Side-chain replacements in a nanobody modelled against a thiol-disulfide oxidoreductase

The target was a thiol-disulfide oxidoreductase from an unclassified member of the Bdellovibrionales, possibly one domain of a longer protein. The site spanned several strands, neighbouring loops and short stretches of helix. All structures and effects on binding described here came from computation rather than measurement.

Target sequence: MDKLTILYDGKCFMCENRVRHFLKLDKANVLTGQDYTQAEFDVSVYHLKMSDVDKYMHSIDSQGNVYQGIDTFIEIFKRIPKYKTLSRLLKLPLIKTIAQGFYHILAVYIRPRLPKRNCSKNVCQ

Starting nanobody sequence: QVQLQESGGGLVQAGGSLRLSCAASGSIYTIHYMGWYRQAPGKQREFVAISLEKAANYAGSVKGRFTISRDNAKNTVYLQMNSLEPEDTAVYYCNVLADRQNYWGQGTQVTVSA

Predicted structure:
């Protein structure tokens, strides 16, 4: 019904593992991931800029609405029964503000300093 | 497994119209989007149009001339191409994101003569 496409950094081990975890829990099969680091990925299909997609995690629903950062996680959690209560808590203004701040620190300051998968087209670790 | 069957290409004079079709068949549970790309000789493949369930996005060069539509009952996407220009000459490829995998058609040639 309400499908969601998650844009993730396939060269980031933490990011890929997080998305893979959500996909395993998605029994209704309404979630999918697109690795935006793949050569075949074209960000313009969603009217997005690569600089924004690489900064915060983005997602797109079946109506073409774009979500980023914490809003992406809220949309993911809404679709996974195990996390549905957490999605409702994250919508509360105080909780969302704190989560946004924490996510911003992770996305801007911590994630760029983490080891990345250094793939050539033929070899990945 | 999903298979894509494209049709509707051909030769048309500038200002003319064509309608492309792409039918997805096989065991399909979920389609996230269906769309079209094109590749002119000597150029890289470029995005043309994409249909989400309730929205459509277009490349700037075709917006207003091309219309994408989708028949969910038949798992078929259409591209109505109006006011064709010689620059639209390319092989047009169907692209489907279904069951967490990307599928591509074999391509259909569209040639627009001056």
């Amino acid at each position: 019904m309400d499908k969601l496409t998650i844009l993730y950094d396939g060269k980031c081990f933490m990011c890929e593992n997080r998305v893979r975890h959500f996909l395993k829990l998605d029994k209704a099969n309404v979630l999918t991931g697109q690795d935006y680091t793949q050569a075949e990925f074209d960000v313009s299909v969603y009217h997005l800029k690569m600089s924004d997609v690489d900064k915060y995690m983005h997602s797109i629903d079946s109506q073409g609405n774009v979500y980023q950062g914490i809003d992406t996680f809220i949309e993911i959690f809404k679709r996974i029964p195990k996390y549905k209560t957490l999605s409702r808590l994250l919508k509360l203004p105080l909780i969302k503000t704190i989560a946004q701040g924490f996510y911003h620190i992770l996305a801007v300051y911590i994630r760029p300093r983490l080891p990345k998968r250094n793939c050539s087209k033929n070899v990945c670790q | 497994q999903v298979q894509l069957q494209e049709s509707g290409g051909g030769l048309v004079q500038a200002g003319g119209s064509l309608r492309l079709s792409c039918a997805a068949s096989g065991s399909i549970y979920t389609i996230h989007y269906m769309g079209w790309y094109r590749q002119a000789p000597g150029k890289q493949r470029e995005f043309v149009a994409i249909s989400l369930e309730k929205a459509a996005n277009y490349a700037g060069s075709v917006k207003g001339r091309f219309t994408i539509s989708r028949d969910n009952a038949k798992n078929t996407v259409y591209l109505q191409m109006n006011s064709l220009e010689p620059e639209d000459t390319a092989v047009y490829y169907c692209n489907v994101l279904a069951d967490r995998q990307n599928y591509w058609g074999q391509g259909t040639q569209v040639t627009v003569s001056a």

Residues were numbered sequentially along each chain, not by an antibody scheme. Of the binder's three variable loops, CDR1 initially lay against target Lys3 and Asn29, CDR2 against Val45, His47, Ser62 and Gln63, and CDR3 against Leu23, Thr32 and Gln34. Each step altered the best design so far, called the parent. Replaced residues always belong to the binder.

Step 1 changed Ile50 to Trp in CDR2, where the isoleucine packed against target Val45. The variant was predicted to bind far less tightly than the parent and was dropped. It had no reliable pose, so whether the larger ring crowded its neighbours in this background remained unknown.

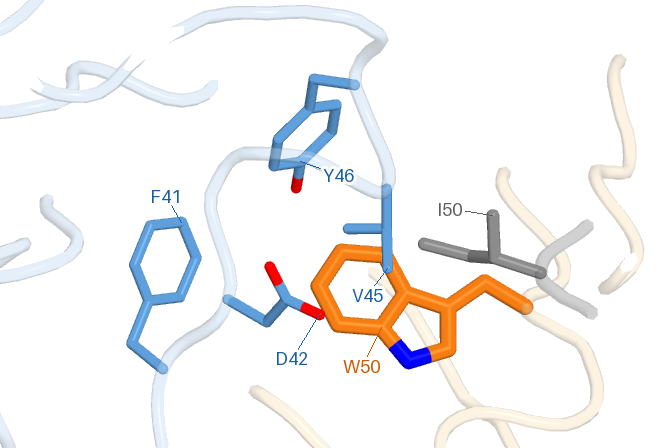
Ile50 to Trp near target Val45 and Tyr46, with the old side chain gray, the new one orange and target residues blue. The close-ups each come from a single predicted structure, whose polar contacts are dashed; the text counts only contacts that most of the models share.

Step 2 changed Ala55 to Gly in CDR2, removing a methyl group that rested on target Gln63. Computed affinity trailed the parent's by a wide margin, and alanine stayed. No dependable arrangement emerged; glycine may have loosened the loop with nothing to compensate.

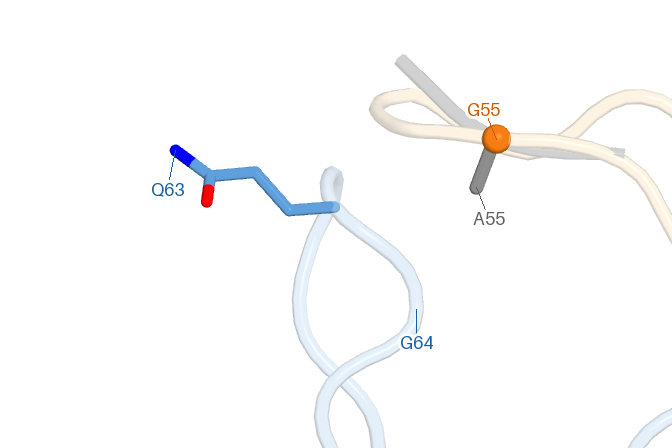
Ala55 to Gly, overlaid on the parent's pose, beside target Gln63 and Gly64.

Step 3 changed Tyr33 to Glu in CDR1, where the ring only grazed target Gln34 and Tyr46. The replacement was predicted to stabilize binding, and the variant became the parent. Glu33 hydrogen-bonded to target Thr5 and Tyr46 and lay against the latter. Binder Asn102 gained a hydrogen bond to target Gln34, while binder Leu97 shifted from Gln34 to Thr32. A carboxylate readily accepts hydrogen bonds from hydroxyl groups, which probably explained the gain.

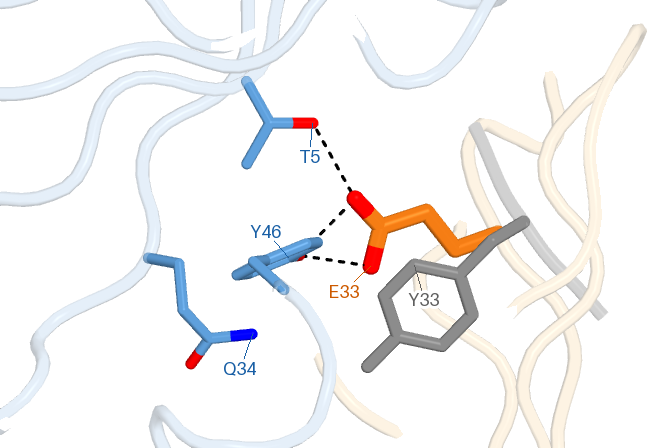
Tyr33 to Glu with target Thr5, Gln34 and Tyr46.

Step 4 changed Leu52 to Glu and Asn57 to Gln, both in CDR2. The leucine touched target Ser62, and the asparagine hydrogen-bonded to the backbone of target Val45 and leaned on His47. Modelled binding deteriorated sharply, and neither replacement was kept. The complex could not be placed with confidence, and the added charge could not be judged apart from the lengthened amide.

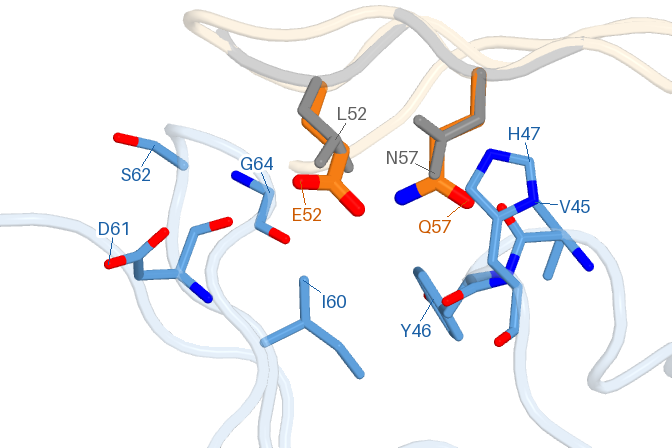
Leu52 to Glu and Asn57 to Gln, overlaid on the parent's pose, near target Val45, His47 and Ser62.

Step 5 changed Ile31 to Val in CDR1 and Leu97 to Gln in CDR3. The isoleucine brushed target Lys3, and the leucine packed against target Thr32. This variant was expected to bind less tightly than the parent and was set aside. Both new residues kept those contacts, but binder His32 lost its hydrogen bond to the target Val30 backbone. The contacts offered no clear explanation.

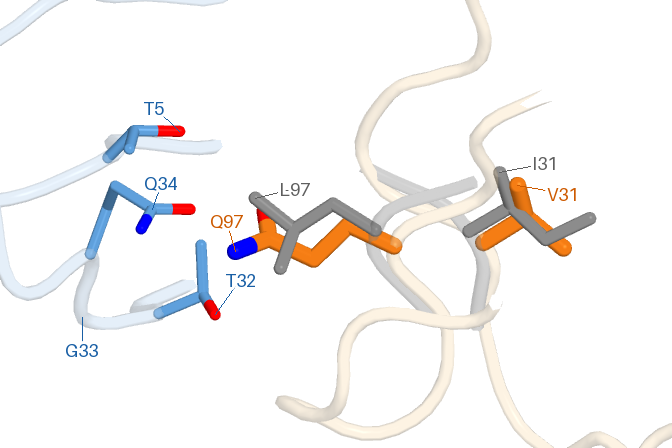
Leu97 to Gln and Ile31 to Val with target Thr32 and Gln34.

Step 6 again changed Ile50 to Trp at the contact with target Val45, now with Glu33 present. The predicted affinity exceeded the parent's, and Trp50 was carried forward. The ring packed against Val45, and binder framework residue Tyr37 gained contact with target Val45 and Asp42, hydrogen-bonding to the Asp42 backbone. The bond from binder His32 to target Val30 was lost. Only position 33 differed from step 1, so exchanging that tyrosine had perhaps given the tryptophan room, or anchored a pose that suited it.

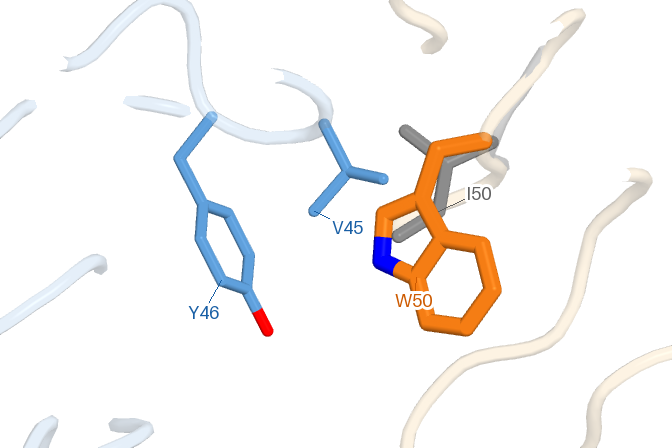
Ile50 to Trp with target Val45 and Tyr46.

Step 7 changed Leu52 to Phe and Asp99 to Asn. The leucine now rested on target Tyr46, while the aspartate, in CDR3, had no lasting contact with the target. The pair was computed to be strongly destabilizing for binding and was discarded. With no trustworthy pose, the loss could not be assigned to either replacement.

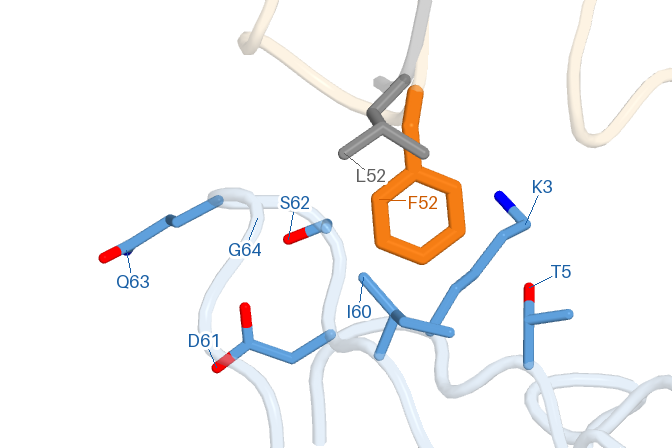
Leu52 to Phe, overlaid on the parent's pose, near target Ile60, Ser62 and Gln63.

Step 8 changed Leu52 to Phe alone, at the same contact with target Tyr46. Predicted binding fell steeply, and the parent stood. The pose was again uncertain. Phenylalanine therefore sufficed for a large loss without Asn99, possibly because the loop as it then stood could not accommodate the ring.

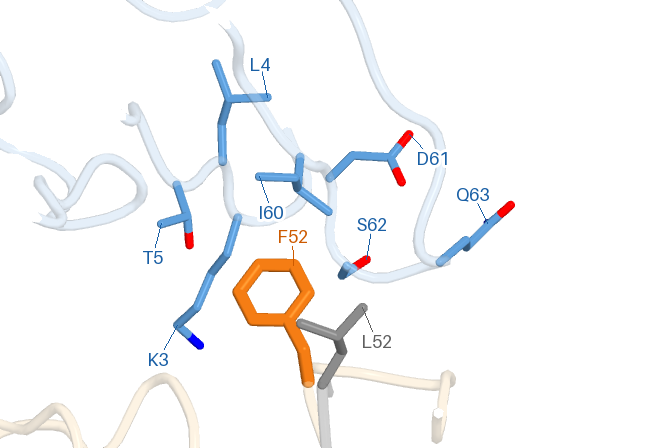
Leu52 to Phe, overlaid on the parent's pose, near target Lys3, Thr5 and Ile60.

Step 9 changed Ala55 to Gly in the current parent, where the alanine still touched target Gln63. The variant was predicted to bind much more weakly and was not retained. As in step 2, it found no well-defined position on the target, so Glu33 and Trp50 had not made this replacement tolerable.

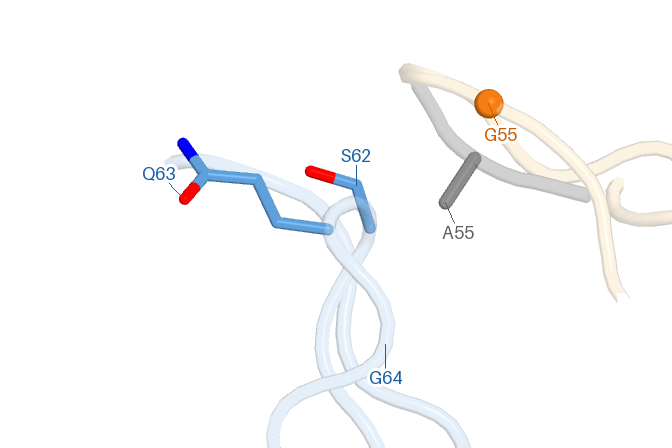
Ala55 to Gly, overlaid on the parent's pose, beside target Ser62, Gln63 and Gly64.

Step 10 changed Leu52 to Phe and Ala55 to Gly together, at the contacts with target Tyr46 and Gln63, respectively. Computed affinity surpassed the parent's, and both were carried forward. Phe52 packed against target Tyr46, Ile60, Gln63 and Gly64, while Gly55 only skimmed Ser62 and Gln63. Binder Glu53 gained a backbone-to-backbone hydrogen bond with target Ser62. Each replacement had been harmful alone in this parent, so the benefit belonged to the pair. Glycine plausibly supplied the space or backbone freedom that seated the ring, whose wider packing then repaid the loss of alanine.

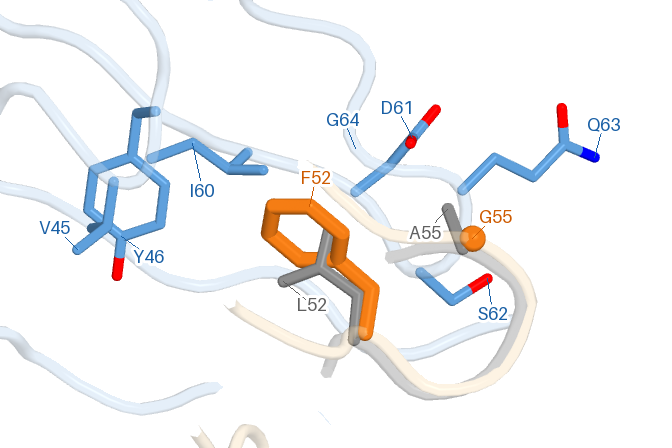
Leu52 to Phe and Ala55 to Gly with target Tyr46, Ile60, Gln63 and Gly64.

Step 11 changed Tyr29 to Ile in CDR1 and Phe52 to Tyr. The tyrosine lay on target Asn29, and the phenylalanine against target Tyr46, Ile60, Gln63 and Gly64. The combination was predicted to destabilize binding and was dropped. Ile29 made no persistent contact. Tyr52 kept the ring's packing and hydrogen-bonded to the target Val45 backbone, and binder Asn57 gained hydrogen bonds to target His47 and the Ser44 backbone. The lost contact at position 29, or the cost of stripping water from the new hydroxyl, may have outweighed these additions.

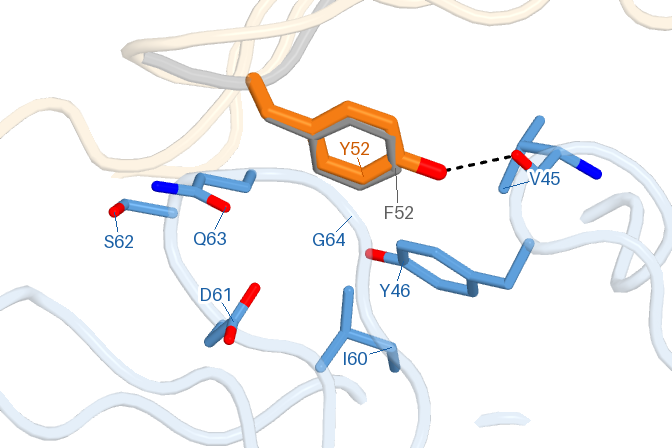
Phe52 to Tyr with target Val45, Tyr46 and Ile60.

Step 12 changed Trp50 to Ile and Asn102 to Gln. The tryptophan covered target Val45, and the CDR3 asparagine hydrogen-bonded to target Gln34. Modelled binding worsened greatly, and the parent was retained. Both new residues preserved those contacts, and binder Arg100 gained a salt bridge to target Asp26 and a hydrogen bond to the Leu31 backbone. However, binder Tyr37 lost its hold on target Asp42, and binder Arg45 its salt bridge to target Glu40. This echoed step 6 in reverse, suggesting that Trp50 supported the framework contacts, although Gln102 was not tested alone.

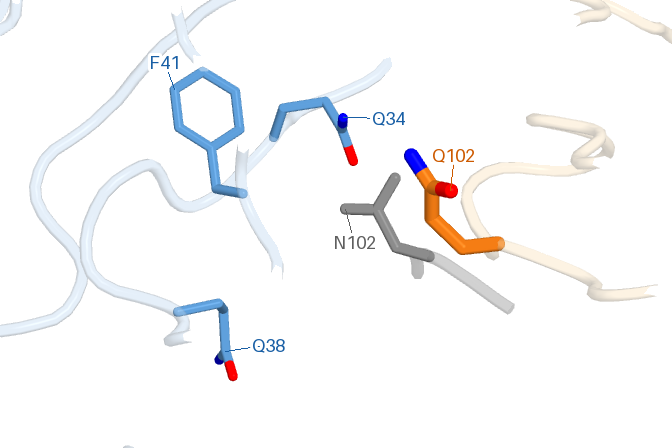
Asn102 to Gln with target Gln34, Gln38 and Phe41.

Step 13 changed Glu33 to Thr, replacing the residue that hydrogen-bonded to and packed against target Thr5 and Tyr46. The variant was expected to bind far less tightly and was not kept. Its pose was unreliable, but the short, neutral threonine probably could not span both hydroxyls.

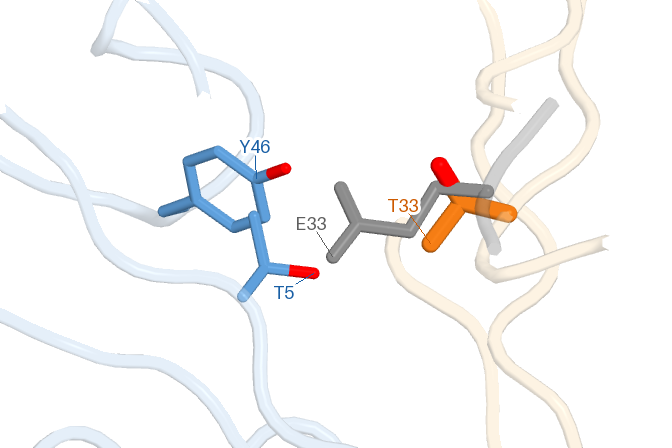
Glu33 to Thr with target Thr5 and Tyr46.

Step 14 changed Gly55 to Glu, where the glycine lightly touched target Ser62 and Gln63. Predicted affinity lagged far behind the parent's, and glycine stayed. No credible pose was obtained. The result fitted the inference from step 10 that Phe52 needed the space or flexibility of glycine here.

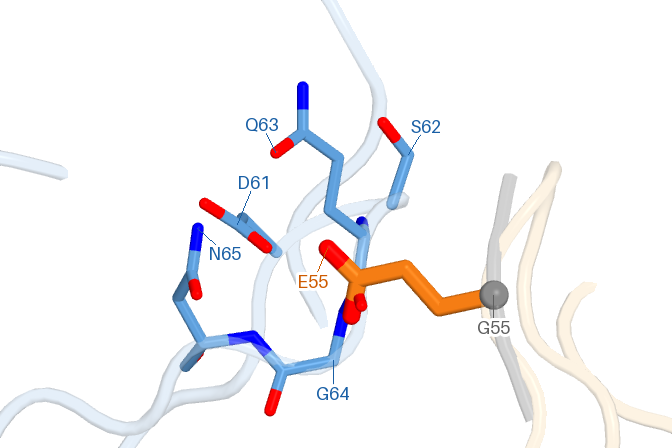
Gly55 to Glu, overlaid on the parent's pose, near target Asp61, Ser62 and Gln63.

Step 15 changed Tyr29 to Phe and Phe52 to Lys, at the contact with target Asn29 and the patch around target Tyr46 and Ile60, respectively. The pair was computed to be severely destabilizing for binding and was discarded. The nanobody adopted a different pose, in which neither new residue held on to the target. A charged lysine seemed ill suited to that largely nonpolar patch, though Phe29 may have contributed.

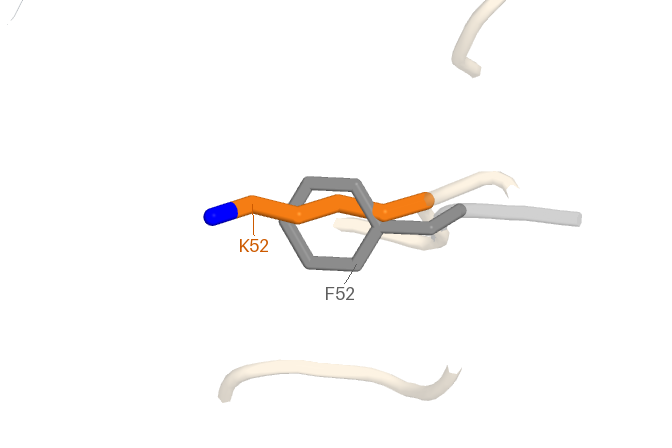
Phe52 to Lys, with the parent overlaid on the new pose and no target residue close enough to draw.

Step 16 changed His32 to Phe in CDR1. The histidine packed against target Lys3 and Thr32 and, in this parent, hydrogen-bonded to the Val30 backbone. Predicted binding held roughly steady, and the parent remained. Phe32 lay against target Lys3, Val30, Leu31 and Thr32, and binder Glu53 gained packing with target Ser62. Broader packing apparently offset the lost hydrogen bond.

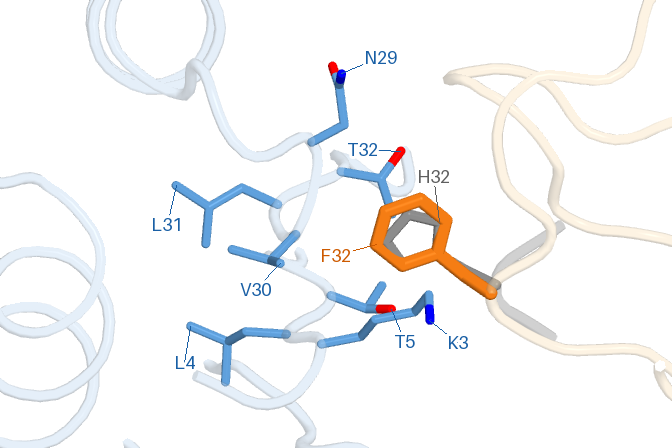
His32 to Phe with target Lys3, Val30, Leu31 and Thr32.

Step 17 changed Glu33 to Met, at the hydrogen bonds to target Thr5 and Tyr46. The variant was predicted to bind much less tightly and was dropped. It had no settled pose. Methionine has comparable reach but accepts hydrogen bonds poorly, so length alone appeared insufficient.

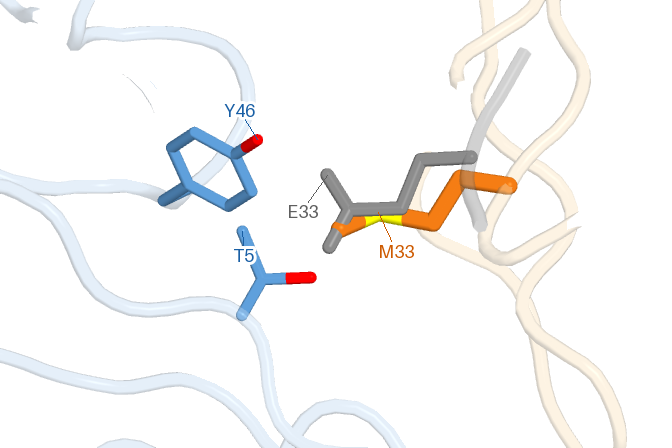
Glu33 to Met with target Thr5 and Tyr46.

The best design overall came from step 10 and carried Glu33, Trp50, Phe52 and Gly55. It was predicted to bind far better than the starting nanobody, with a confidently modelled interface.

Final nanobody sequence: QVQLQESGGGLVQAGGSLRLSCAASGSIYTIHEMGWYRQAPGKQREFVAWSFEKGANYAGSVKGRFTISRDNAKNTVYLQMNSLEPEDTAVYYCNVLADRQNYWGQGTQVTVSA

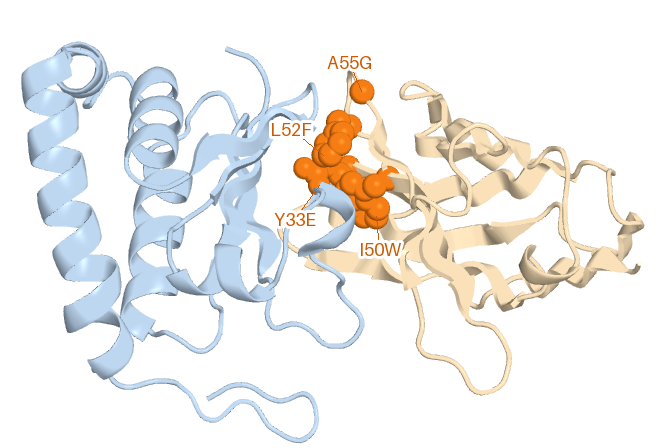
The final complex, with the target pale blue, the binder pale orange and side chains that differ from the start as orange spheres.

For this target, the predictions favored a carboxylate at binder position 33 reaching the hydroxyls of target Thr5 and Tyr46; tyrosine, threonine and methionine all fared worse. With Glu33 in place, they favored tryptophan at 50 over target Val45, accompanied by framework contacts from binder Tyr37 and Arg45 to target Asp42 and Glu40. They favored phenylalanine at 52 against target Tyr46 and Ile60, but only together with glycine at 55. Position 32 accepted histidine or phenylalanine. Binder Tyr29, Asn57, Leu97 and Asn102 also contacted the target but were varied only in pairs, leaving their requirements unsettled. The predictions argued against introducing Phe52 or Gly55 alone, against glutamate at 55 and, less certainly, against charge at 52.